The target is a BTB domain-containing protein from the fungal family Herpotrichiellaceae. Its binding site lies mainly toward the C-terminal end of the sequence shown, where helices and loops present a mixture of aromatic, aliphatic and polar side chains.

Target sequence: MATIDIDPVGDLVIEIEDERLRISSKVLSLASPVFGAMLSSGFKEGSLQTVEDNPRIIPLPEDDLEAFKLICKIIHFQLDQIPQELKIDSLENLALVCDKYQCTVAMRHCAALWLQRISDTYLAAELNRQLLVAYLLDLPTAFSDISWRLMQAQAGPFETLPGLTDHPTVPCSLLGW

The starting design is a helical minibinder of 78 residues: MLSKREKLKIILEIFEEIAEVNKEGKGKDDKELLKEFVKVPVKVLSDNGVSVTDEDYEEFLSVEPPKILESVYNFFLK

The two are predicted to dock like this:
Amino acid sequence: MATIDIDPVGDLVIEIEDERLRISSKVLSLASPVFGAMLSSGFKEGSLQTVEDNPRIIPLPEDDLEAFKLICKIIHFQLDQIPQELKIDSLENLALVCDKYQCTVAMRHCAALWLQRISDTYLAAELNRQLLVAYLLDLPTAFSDISWRLMQAQAGPFETLPGLTDHPTVPCSLLGW
Amino acid sequence: MLSKREKLKIILEIFEEIAEVNKEGKGKDDKELLKEFVKVPVKVLSDNGVSVTDEDYEEFLSVEPPKILESVYNFFLK
């Protein structure tokens, strides 16, 4: 099983799929109230803590590896290793992980830039997915802009926007969630 | 207290109805359109047991029509 040293002296190892991510528990706790609470209660498991030689191991088998890895890189300031563009599938997965672990504040600005580039590049398609991303990441300005674009697309002359006429309205796509 | 999922459901219900009002409102000026838009969150919030104060109502009226959903979103942040 490969280990990625996001923090080479980290006291925490996250196991997702077939990878291990060595990170700082303090950094993760500051970025995520969920992990902050989890790791504080982990004091009860402290008999095997806490040094570089014997890091704490937390398996997260249900989480998206690439999304969690990206979060870890950003909160550890490895910003030169993050992509300038992110496909909507990846950004959606990132938003879901950020929502689950309540780290939207730490991730908001990077995510807003990625979402803006998708919006600039691809004007009408998948606006419902972009709306979900904006909501999960608590991006009010993006949410408003995307919402208005969806309203204008539905109010346009005839079914002029490819992809939107093939989807149920935004609520059906989001509620299937 | 409303969960995040419950808030999203209400927001999307408001969006769907505003989209219908927008379709019917082509040709109206912005003030008339906004007044029709604001009726939607007032009704939907009331139907879901969420209080809308006079201050909230005036805040909904204080924006341009394209910004109405941001106003609804921000209402839930209060």
């Amino acid at each position: 099983m490969a280990t990625i040293d996001i923090d080479p002296v980290g006291d925490l190892v996250i196991e997702i799929e077939d990878e291990r991510l060595r990170i700082s528990s303090k950094v993760l706790s500051l970025a995520s109230p969920v992990f902050g609470a989890m790791l504080s209660s982990g004091f009860k498991e402290g008999s095997l803590q806490t040094v570089e030689d014997n890091p704490r191991i937390i398996p997260l088998p249900e989480d998206d590896l690439e999304a969690f890895k990206l979060i870890c890189k950003i909160i550890h300031f490895q910003l030169d290793q993050i992509p300038q563009e992110l496909k909507i599938d990846s950004l959606e997965n990132l938003a879901l992980v950020c929502d689950k672990y309540q780290c939207t504040v730490a991730m908001r600005h990077c995510a807003a830039l990625w979402l803006q580039r998708i919006s600039d590049t691809y004007l009408a398609a998948e606006l419902n997915r972009q709306l979900l991303v904006a909501y999960l990441l608590d991006l009010p300005t993006a949410f408003s802009d995307i919402s208005w674009r969806l309203m204008q697309a539905q109010a346009g002359p005839f079914e002029t926007l490819p992809g939107l006429t093939d989807h149920p309205t935004v609520p059906c796509s989001l509620l299937g969630w | 207290m409303l969960s995040k999922r419950e808030k999203l459901k209400i927001i999307l219900e408001i969006f769907e109805e505003i989209a219908e009002v927008n379709k019917e409102g082509k040709g109206k000026d912005d003030k008339e359109l906004l007044k029709e838009f604001v009726k939607v969150p007032v009704k939907v919030l009331s139907d879901n047991g969420v209080s809308v104060t006079d201050e909230d109502y005036e805040e909904f009226l204080s924006v341009e029509p394209p910004k109405i959903l941001e106003s609804v979103y921000n209402f839930f942040l209060k």

Nothing here was measured in an experiment: the structures and the effects on binding are all computational predictions. Each trial makes a mutation in the parent, meaning the best design so far, and is compared with that parent.

Q: Trial 1 makes F37A in helix 2 of the binder. How does it compare with the starting design?

A: The mutation is predicted to impair binding. In the parent, Phe37 rests against the target's Trp148, pairing two large aromatic side chains. Alanine keeps only a methyl group, and the variant cannot be placed reliably on the target. Loss of the ring's nonpolar surface is a likely cause, and Phe37 stays.

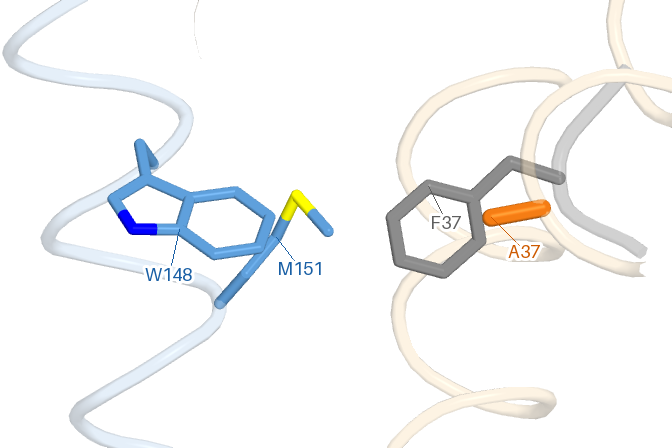
F37A is overlaid on the parent's pose near target Trp148 and Met151, with the old side chain in gray, the new one in orange and target residues in blue. Only one of the repeated predictions is pictured each time, with dashes for its possible hydrogen bonds; a bond that most other predictions lack is treated as absent in the text.

Q: What does I18V, in binder helix 1, do in trial 2?

A: This variant is predicted to bind worse. The binder's Ile18 lies against the target's Met151, whose flexible, nonpolar side chain suits an aliphatic partner. Valine is similarly branched but one carbon smaller, so it may fall short of the methionine. No dependable model of the new complex is available to confirm this, and isoleucine is kept.

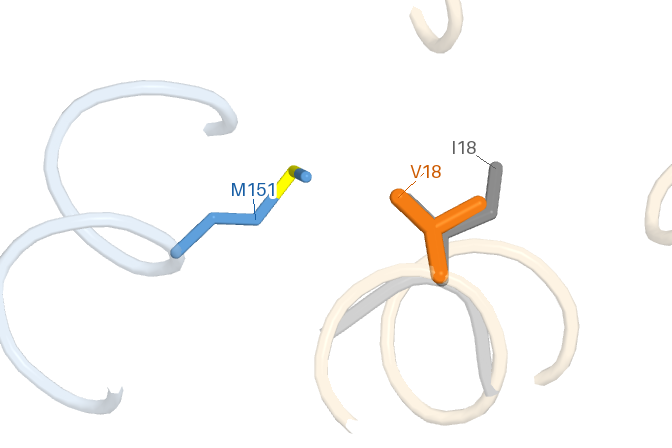
I18V is shown on the parent's pose beside target Met151.

Q: Trial 3 introduces L8V, also in helix 1. What follows?

A: Valine here is predicted to impair binding. Leu8 of the binder meets the ring of the target's Tyr135, whereas the variant has no well-defined placement. Valine has less reach than leucine and is less favorable in a helix, and either property could contribute. The parent is unchanged.

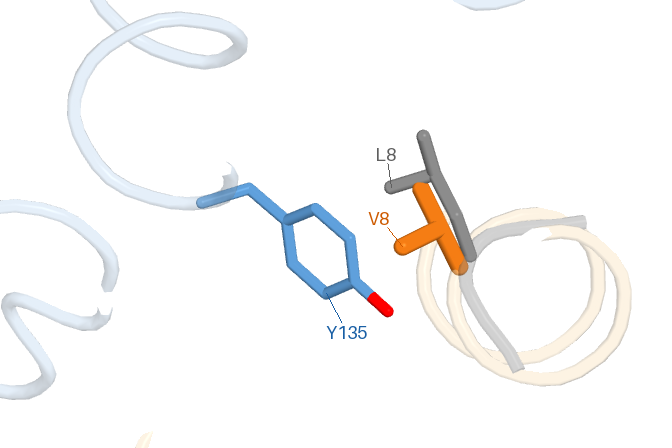
L8V is overlaid on the parent's pose next to target Tyr135.

Q: How does the design respond to N22L, further along helix 1, in trial 4?

A: It is predicted to bind worse. The binder's Asn22 touches the target's Met151, and leucine might seem a natural partner for methionine. Yet the variant's position on the target is uncertain, and the old contact does not explain why. Asn22 is retained.

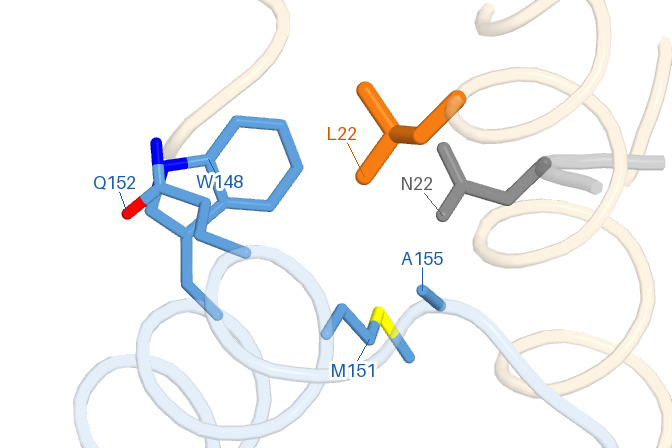
N22L is shown with target Trp148, Met151, Gln152 and Ala155.

Q: Trial 5 reverses a charge in binder helix 4 with E70K. What is the effect?

A: The reversal is predicted to impair binding. Glu70 sits against the target's Pro140, Thr141 and Ser144, while the lysine variant finds no convincing arrangement. The glutamate has no salt bridge with the target to lose, so the cause may be a poorer fit against these small residues or a less suitable local charge. The mutation is dropped.

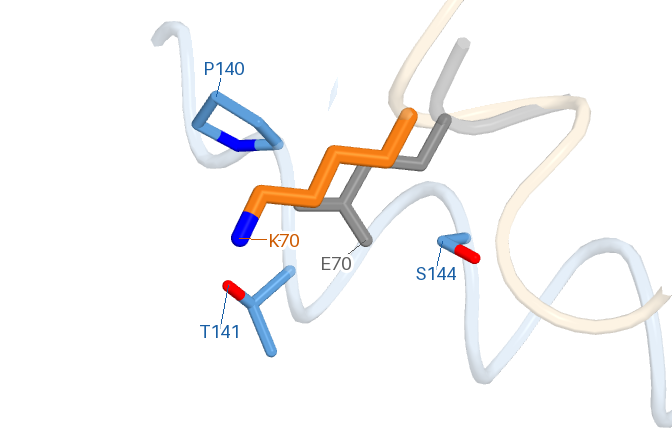
E70K appears on the parent's pose with target Pro140, Thr141 and Ser144.

Q: In trial 6, K4I alters the beginning of helix 1. How does it fare?

A: The variant is predicted to bind far worse. The binder's Lys4 forms a salt bridge with the target's Asp99, lies along Tyr135 with a backbone hydrogen bond to it, and hydrogen-bonds to the backbone of Leu136. Lysine suits this spot because it combines a nonpolar stem with a charged tip that donates hydrogen bonds. Isoleucine lacks both the reach and the tip, which probably explains why no reliable complex emerges. Lys4 stays.

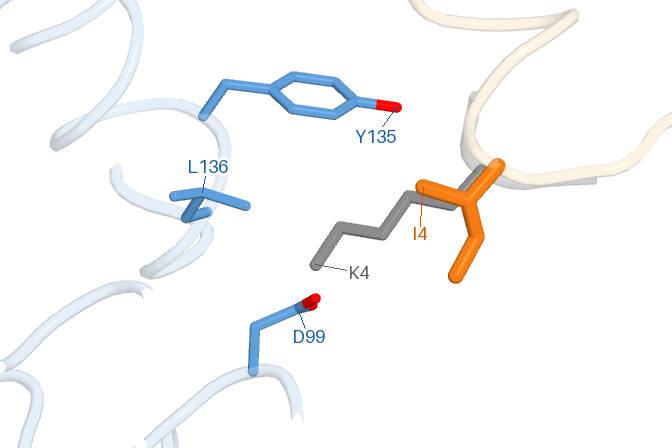
K4I is laid onto the parent's pose among target Asp99, Tyr135 and Leu136.

Q: What happens when trial 7 places L69E in helix 4?

A: Glutamate is predicted to impair binding. The parent's Leu69 fits against the target's Ser147, and the variant cannot be positioned with any certainty. Serine can hydrogen-bond, but this one has nonpolar neighbors, and shielding a carboxylate from water among them is likely to be costly. Leucine is kept.

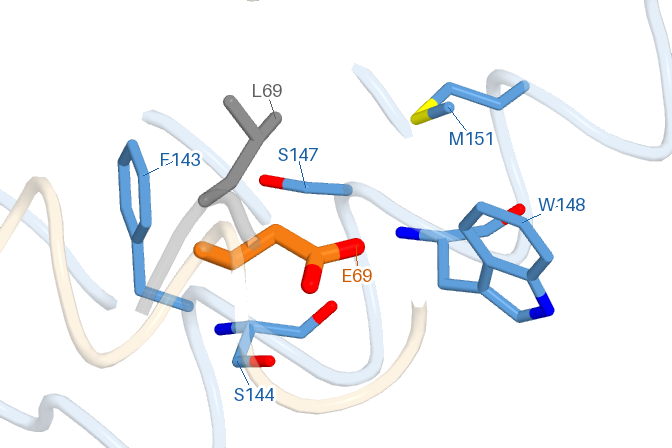
L69E is shown on the parent's pose with target Phe143, Ser144, Ser147, Trp148 and Met151.

Q: Trial 8 makes P66R in the binder loop before helix 4. What is the result?

A: The mutation is predicted to improve binding. Arg66 lies against the target's Trp148, as proline did, but the binder as a whole shifts. Its Lys4 gains packing with the target's Leu136, Lys7 with Tyr135, and Leu8 with Leu132. In exchange, Lys4 loses its backbone hydrogen bond to Tyr135, and the binder's Phe15 and Phe37 leave the target's Ser147 and Trp148, respectively.

Arginine's long stem and flat, charged end suit a tryptophan ring, and removing proline frees the loop backbone. The benefit could therefore come from the local pairing, the repositioning or both. The P66R design becomes the parent.

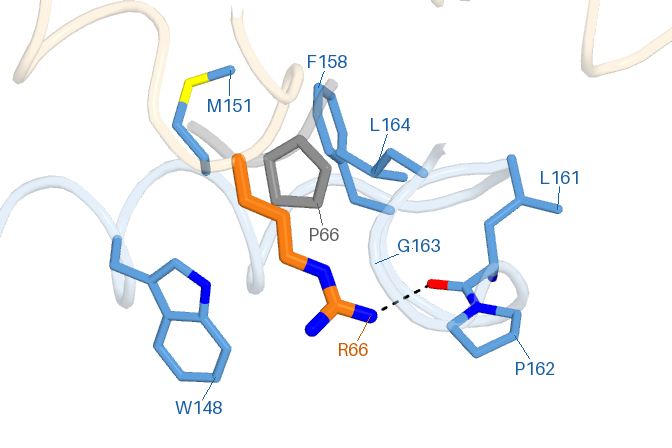
P66R is shown with the old binder laid onto the new pose, near target Trp148, Met151, Phe158, Leu161, Pro162, Gly163 and Leu164.

Q: With P66R in place, what does L77M in helix 4 do in trial 9?

A: It is predicted to impair binding severely. The binder's Leu77 has no persistent contact with the target, yet the methionine variant has no trustworthy placement. The contacts do not account for this, although an effect on the binder's own packing is possible. Leu77 remains.

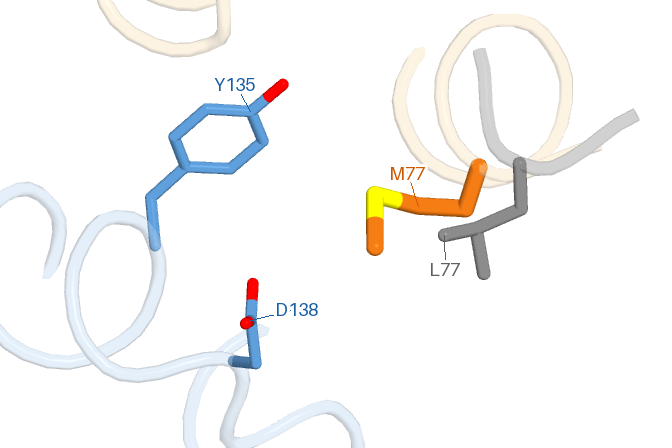
L77M is overlaid on the parent's pose near target Tyr135 and Asp138.

Q: Trial 10 puts E64L into the loop before helix 4. How does this variant compare?

A: It is predicted to bind much worse. Glu64 of the binder does not steadily engage the target, and with leucine the arrangement of the complex is unresolved. No lost contact explains the result. Replacing a charged loop residue with a nonpolar one might change the loop's preferred shape. The mutation is not carried forward.

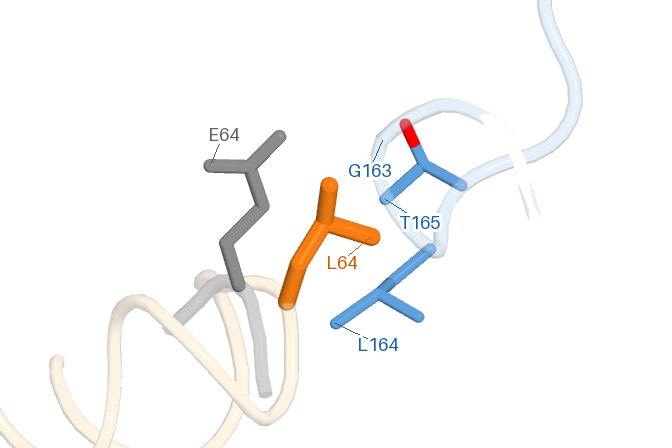
E64L appears on the parent's pose with target Gly163, Leu164 and Thr165.

Q: What comes of I68L, an exchange of isomers in helix 4, in trial 11?

A: The exchange is predicted to impair binding greatly. In the parent, Ile68 presses against the target's Met151, while the leucine variant settles into no clear position. The two residues have the same size and similar hydrophobicity but branch at different carbons, which suggests that shape matters here. Isoleucine stays.

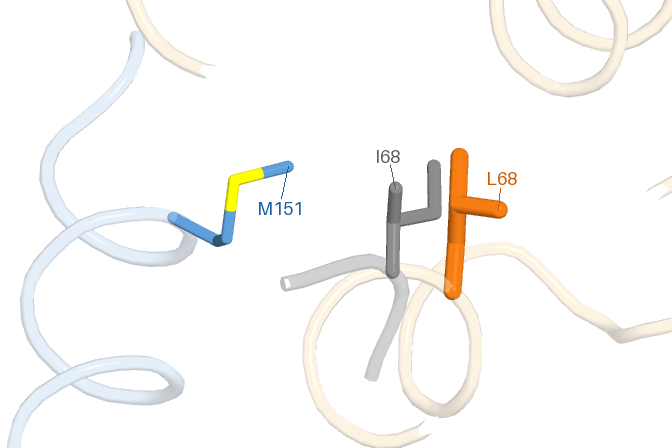
I68L is laid onto the parent's pose beside target Met151.

Q: Trial 12 returns to the binder loop with P65E. What does it do?

A: The resulting design is predicted to bind far worse. Pro65 sits against the target's Phe158, a common pairing of proline's ring with an aromatic side chain. Glutamate brings charge and loosens the backbone, and either could be why the variant lacks a dependable fit. Pro65 is kept. Its neighbor at position 66 could be replaced by arginine, so proline substitutions need to be judged individually.

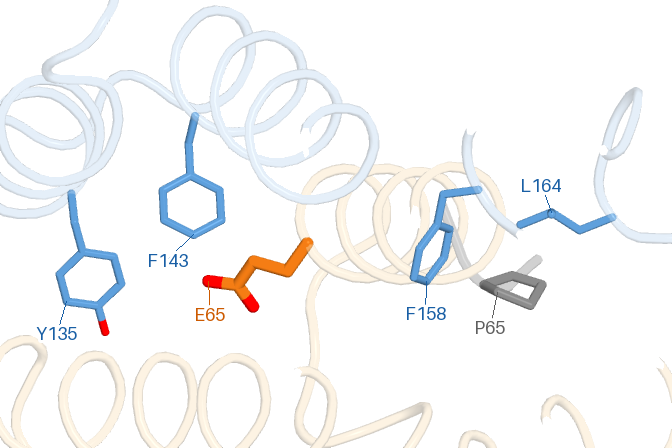
P65E is shown on the parent's pose with target Tyr135, Phe143, Phe158 and Leu164.

Q: How does N22Q in helix 1 affect the design in trial 13?

A: Predicted binding is essentially unchanged. In the current parent, Asn22 hydrogen-bonds to the backbone of the target's Ala155. Glutamine carries the same amide on a longer stem, bonding to the backbones of both Gln154 and Ala155 and resting against Ala155. Elsewhere, the binder's Arg66 gains contact with the target's Phe158, while its Lys7 leaves Tyr135 and its Ile18 leaves Phe158. The gains and losses may cancel, and the parent keeps Asn22.

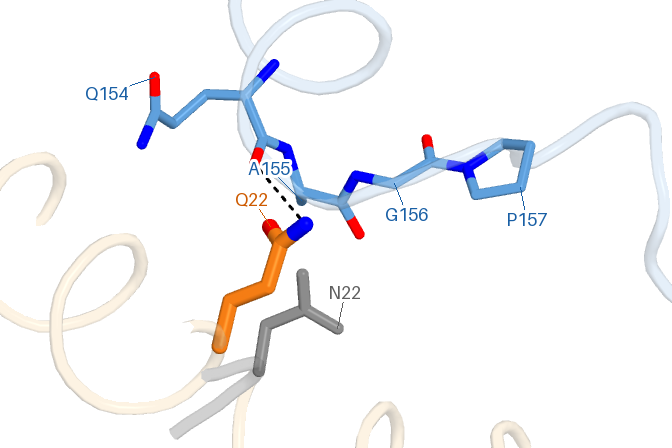
N22Q is shown with target Gln154, Ala155, Gly156 and Pro157.

Q: Trial 14 makes F76L in helix 4. What is the outcome?

A: Leucine is predicted to impair binding sharply. The binder's Phe76 only grazes the target's Tyr135, and Leu76 makes no lasting target contact. The binder shifts, however, and its Phe15, Ile18 and Asp30 lose their respective contacts with the target's Gln154, Phe158 and Pro157. These distant losses suggest that the ring helps hold the binder's helices in register with the site. Phe76 is retained.

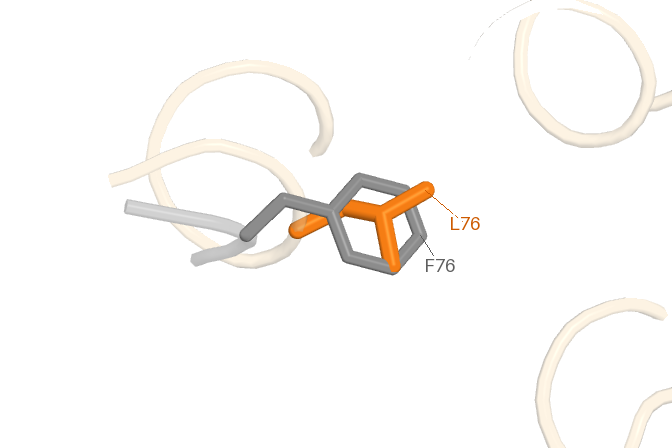
F76L is shown with the old binder laid onto the new pose and no target residue near enough to draw.

Q: What does L8Y, in helix 1, do in trial 15?

A: This variant is predicted to bind far better. The parent's Leu8 touches the target's Leu132 and Tyr135. Tyr8 keeps both partners, extends to Leu131 and Trp177, and hydrogen-bonds to the backbone of Leu132. The binder's Lys4 also regains its backbone hydrogen bond to Tyr135, and its Arg5 gains a hydrogen bond to the backbone of Trp177. Packing of binder Lys7 with Tyr135, and of binder Ile18 with Phe158, is lost.

The ring appears to fill a nonpolar recess more fully while its hydroxyl finds a polar partner. That reading also fits the poorer result with the smaller valine, although L8V was made in an earlier parent. L8Y is carried forward.

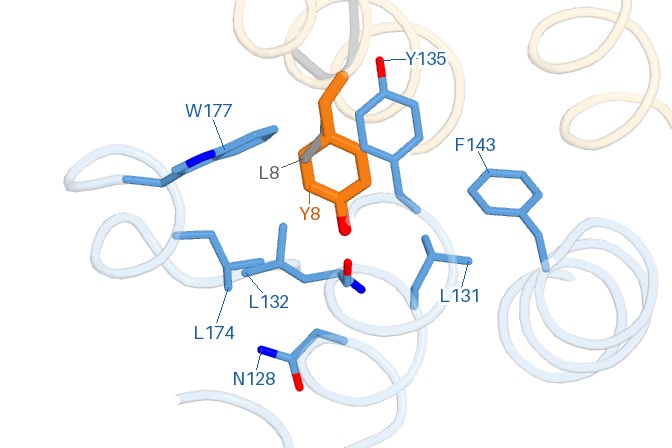
L8Y is shown with the old binder laid onto the new pose, among target Asn128, Leu131, Leu132, Tyr135, Phe143, Leu174 and Trp177.

The best design overall is L8Y/P66R. It is predicted to bind far better than the starting design, and its interface is modelled with confidence.

Final sequence: MLSKREKYKIILEIFEEIAEVNKEGKGKDDKELLKEFVKVPVKVLSDNGVSVTDEDYEEFLSVEPRKILESVYNFFLK

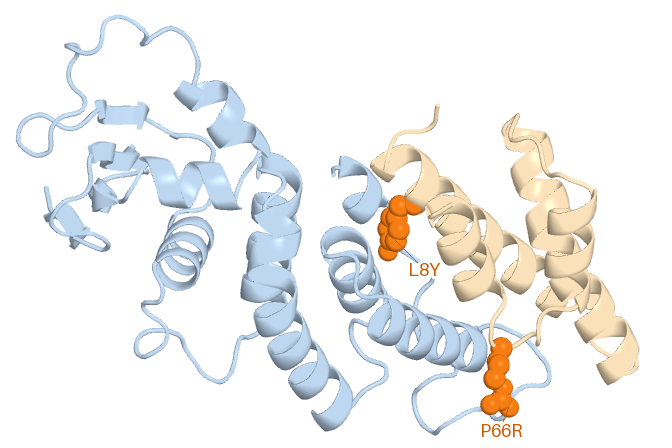
The whole final complex shows the target in pale blue and the binder in pale orange, with the L8Y/P66R side chains as orange spheres.

Against this target, the predictions favor a helix 1 that combines polar anchors with nonpolar packing. Binder position 4 suits a long, positive side chain, and in the final model Lys4 forms salt bridges with the target's Asp99 and Asp138. Position 8 suits tyrosine, which lies among the target's Leu131, Leu132, Tyr135 and Trp177. Further along, the binder's Ile11, Phe15 and Ile18 cover a largely nonpolar stretch that includes the target's Phe143, Leu150 and Met151, although only Ile18 was varied. Position 22 appears to prefer an amide, with asparagine and glutamine faring about equally.

Elsewhere on the binder, the models favor Phe37 against the target's Pro157 and Phe158, Pro65 against Phe158, and Arg66 against Trp148. In helix 4, they favor nonpolar Ile68 and Leu69 beside the target's Met151, and Glu70 hydrogen-bonded to Ser144. The binder's Tyr73, never varied, adds aromatic packing with the target's Tyr135, Pro140 and Phe143.

The predictions argue against trimming binder positions 8, 18 and 37, putting aliphatic residues at 4 or 22, introducing negative charge at 65 or 69, and reversing the charge at 70. They also favor keeping isoleucine's particular shape at 68 and preserving Glu64, Phe76 and Leu77, where the substitutions tried carry large predicted costs despite little or no direct contact with the target.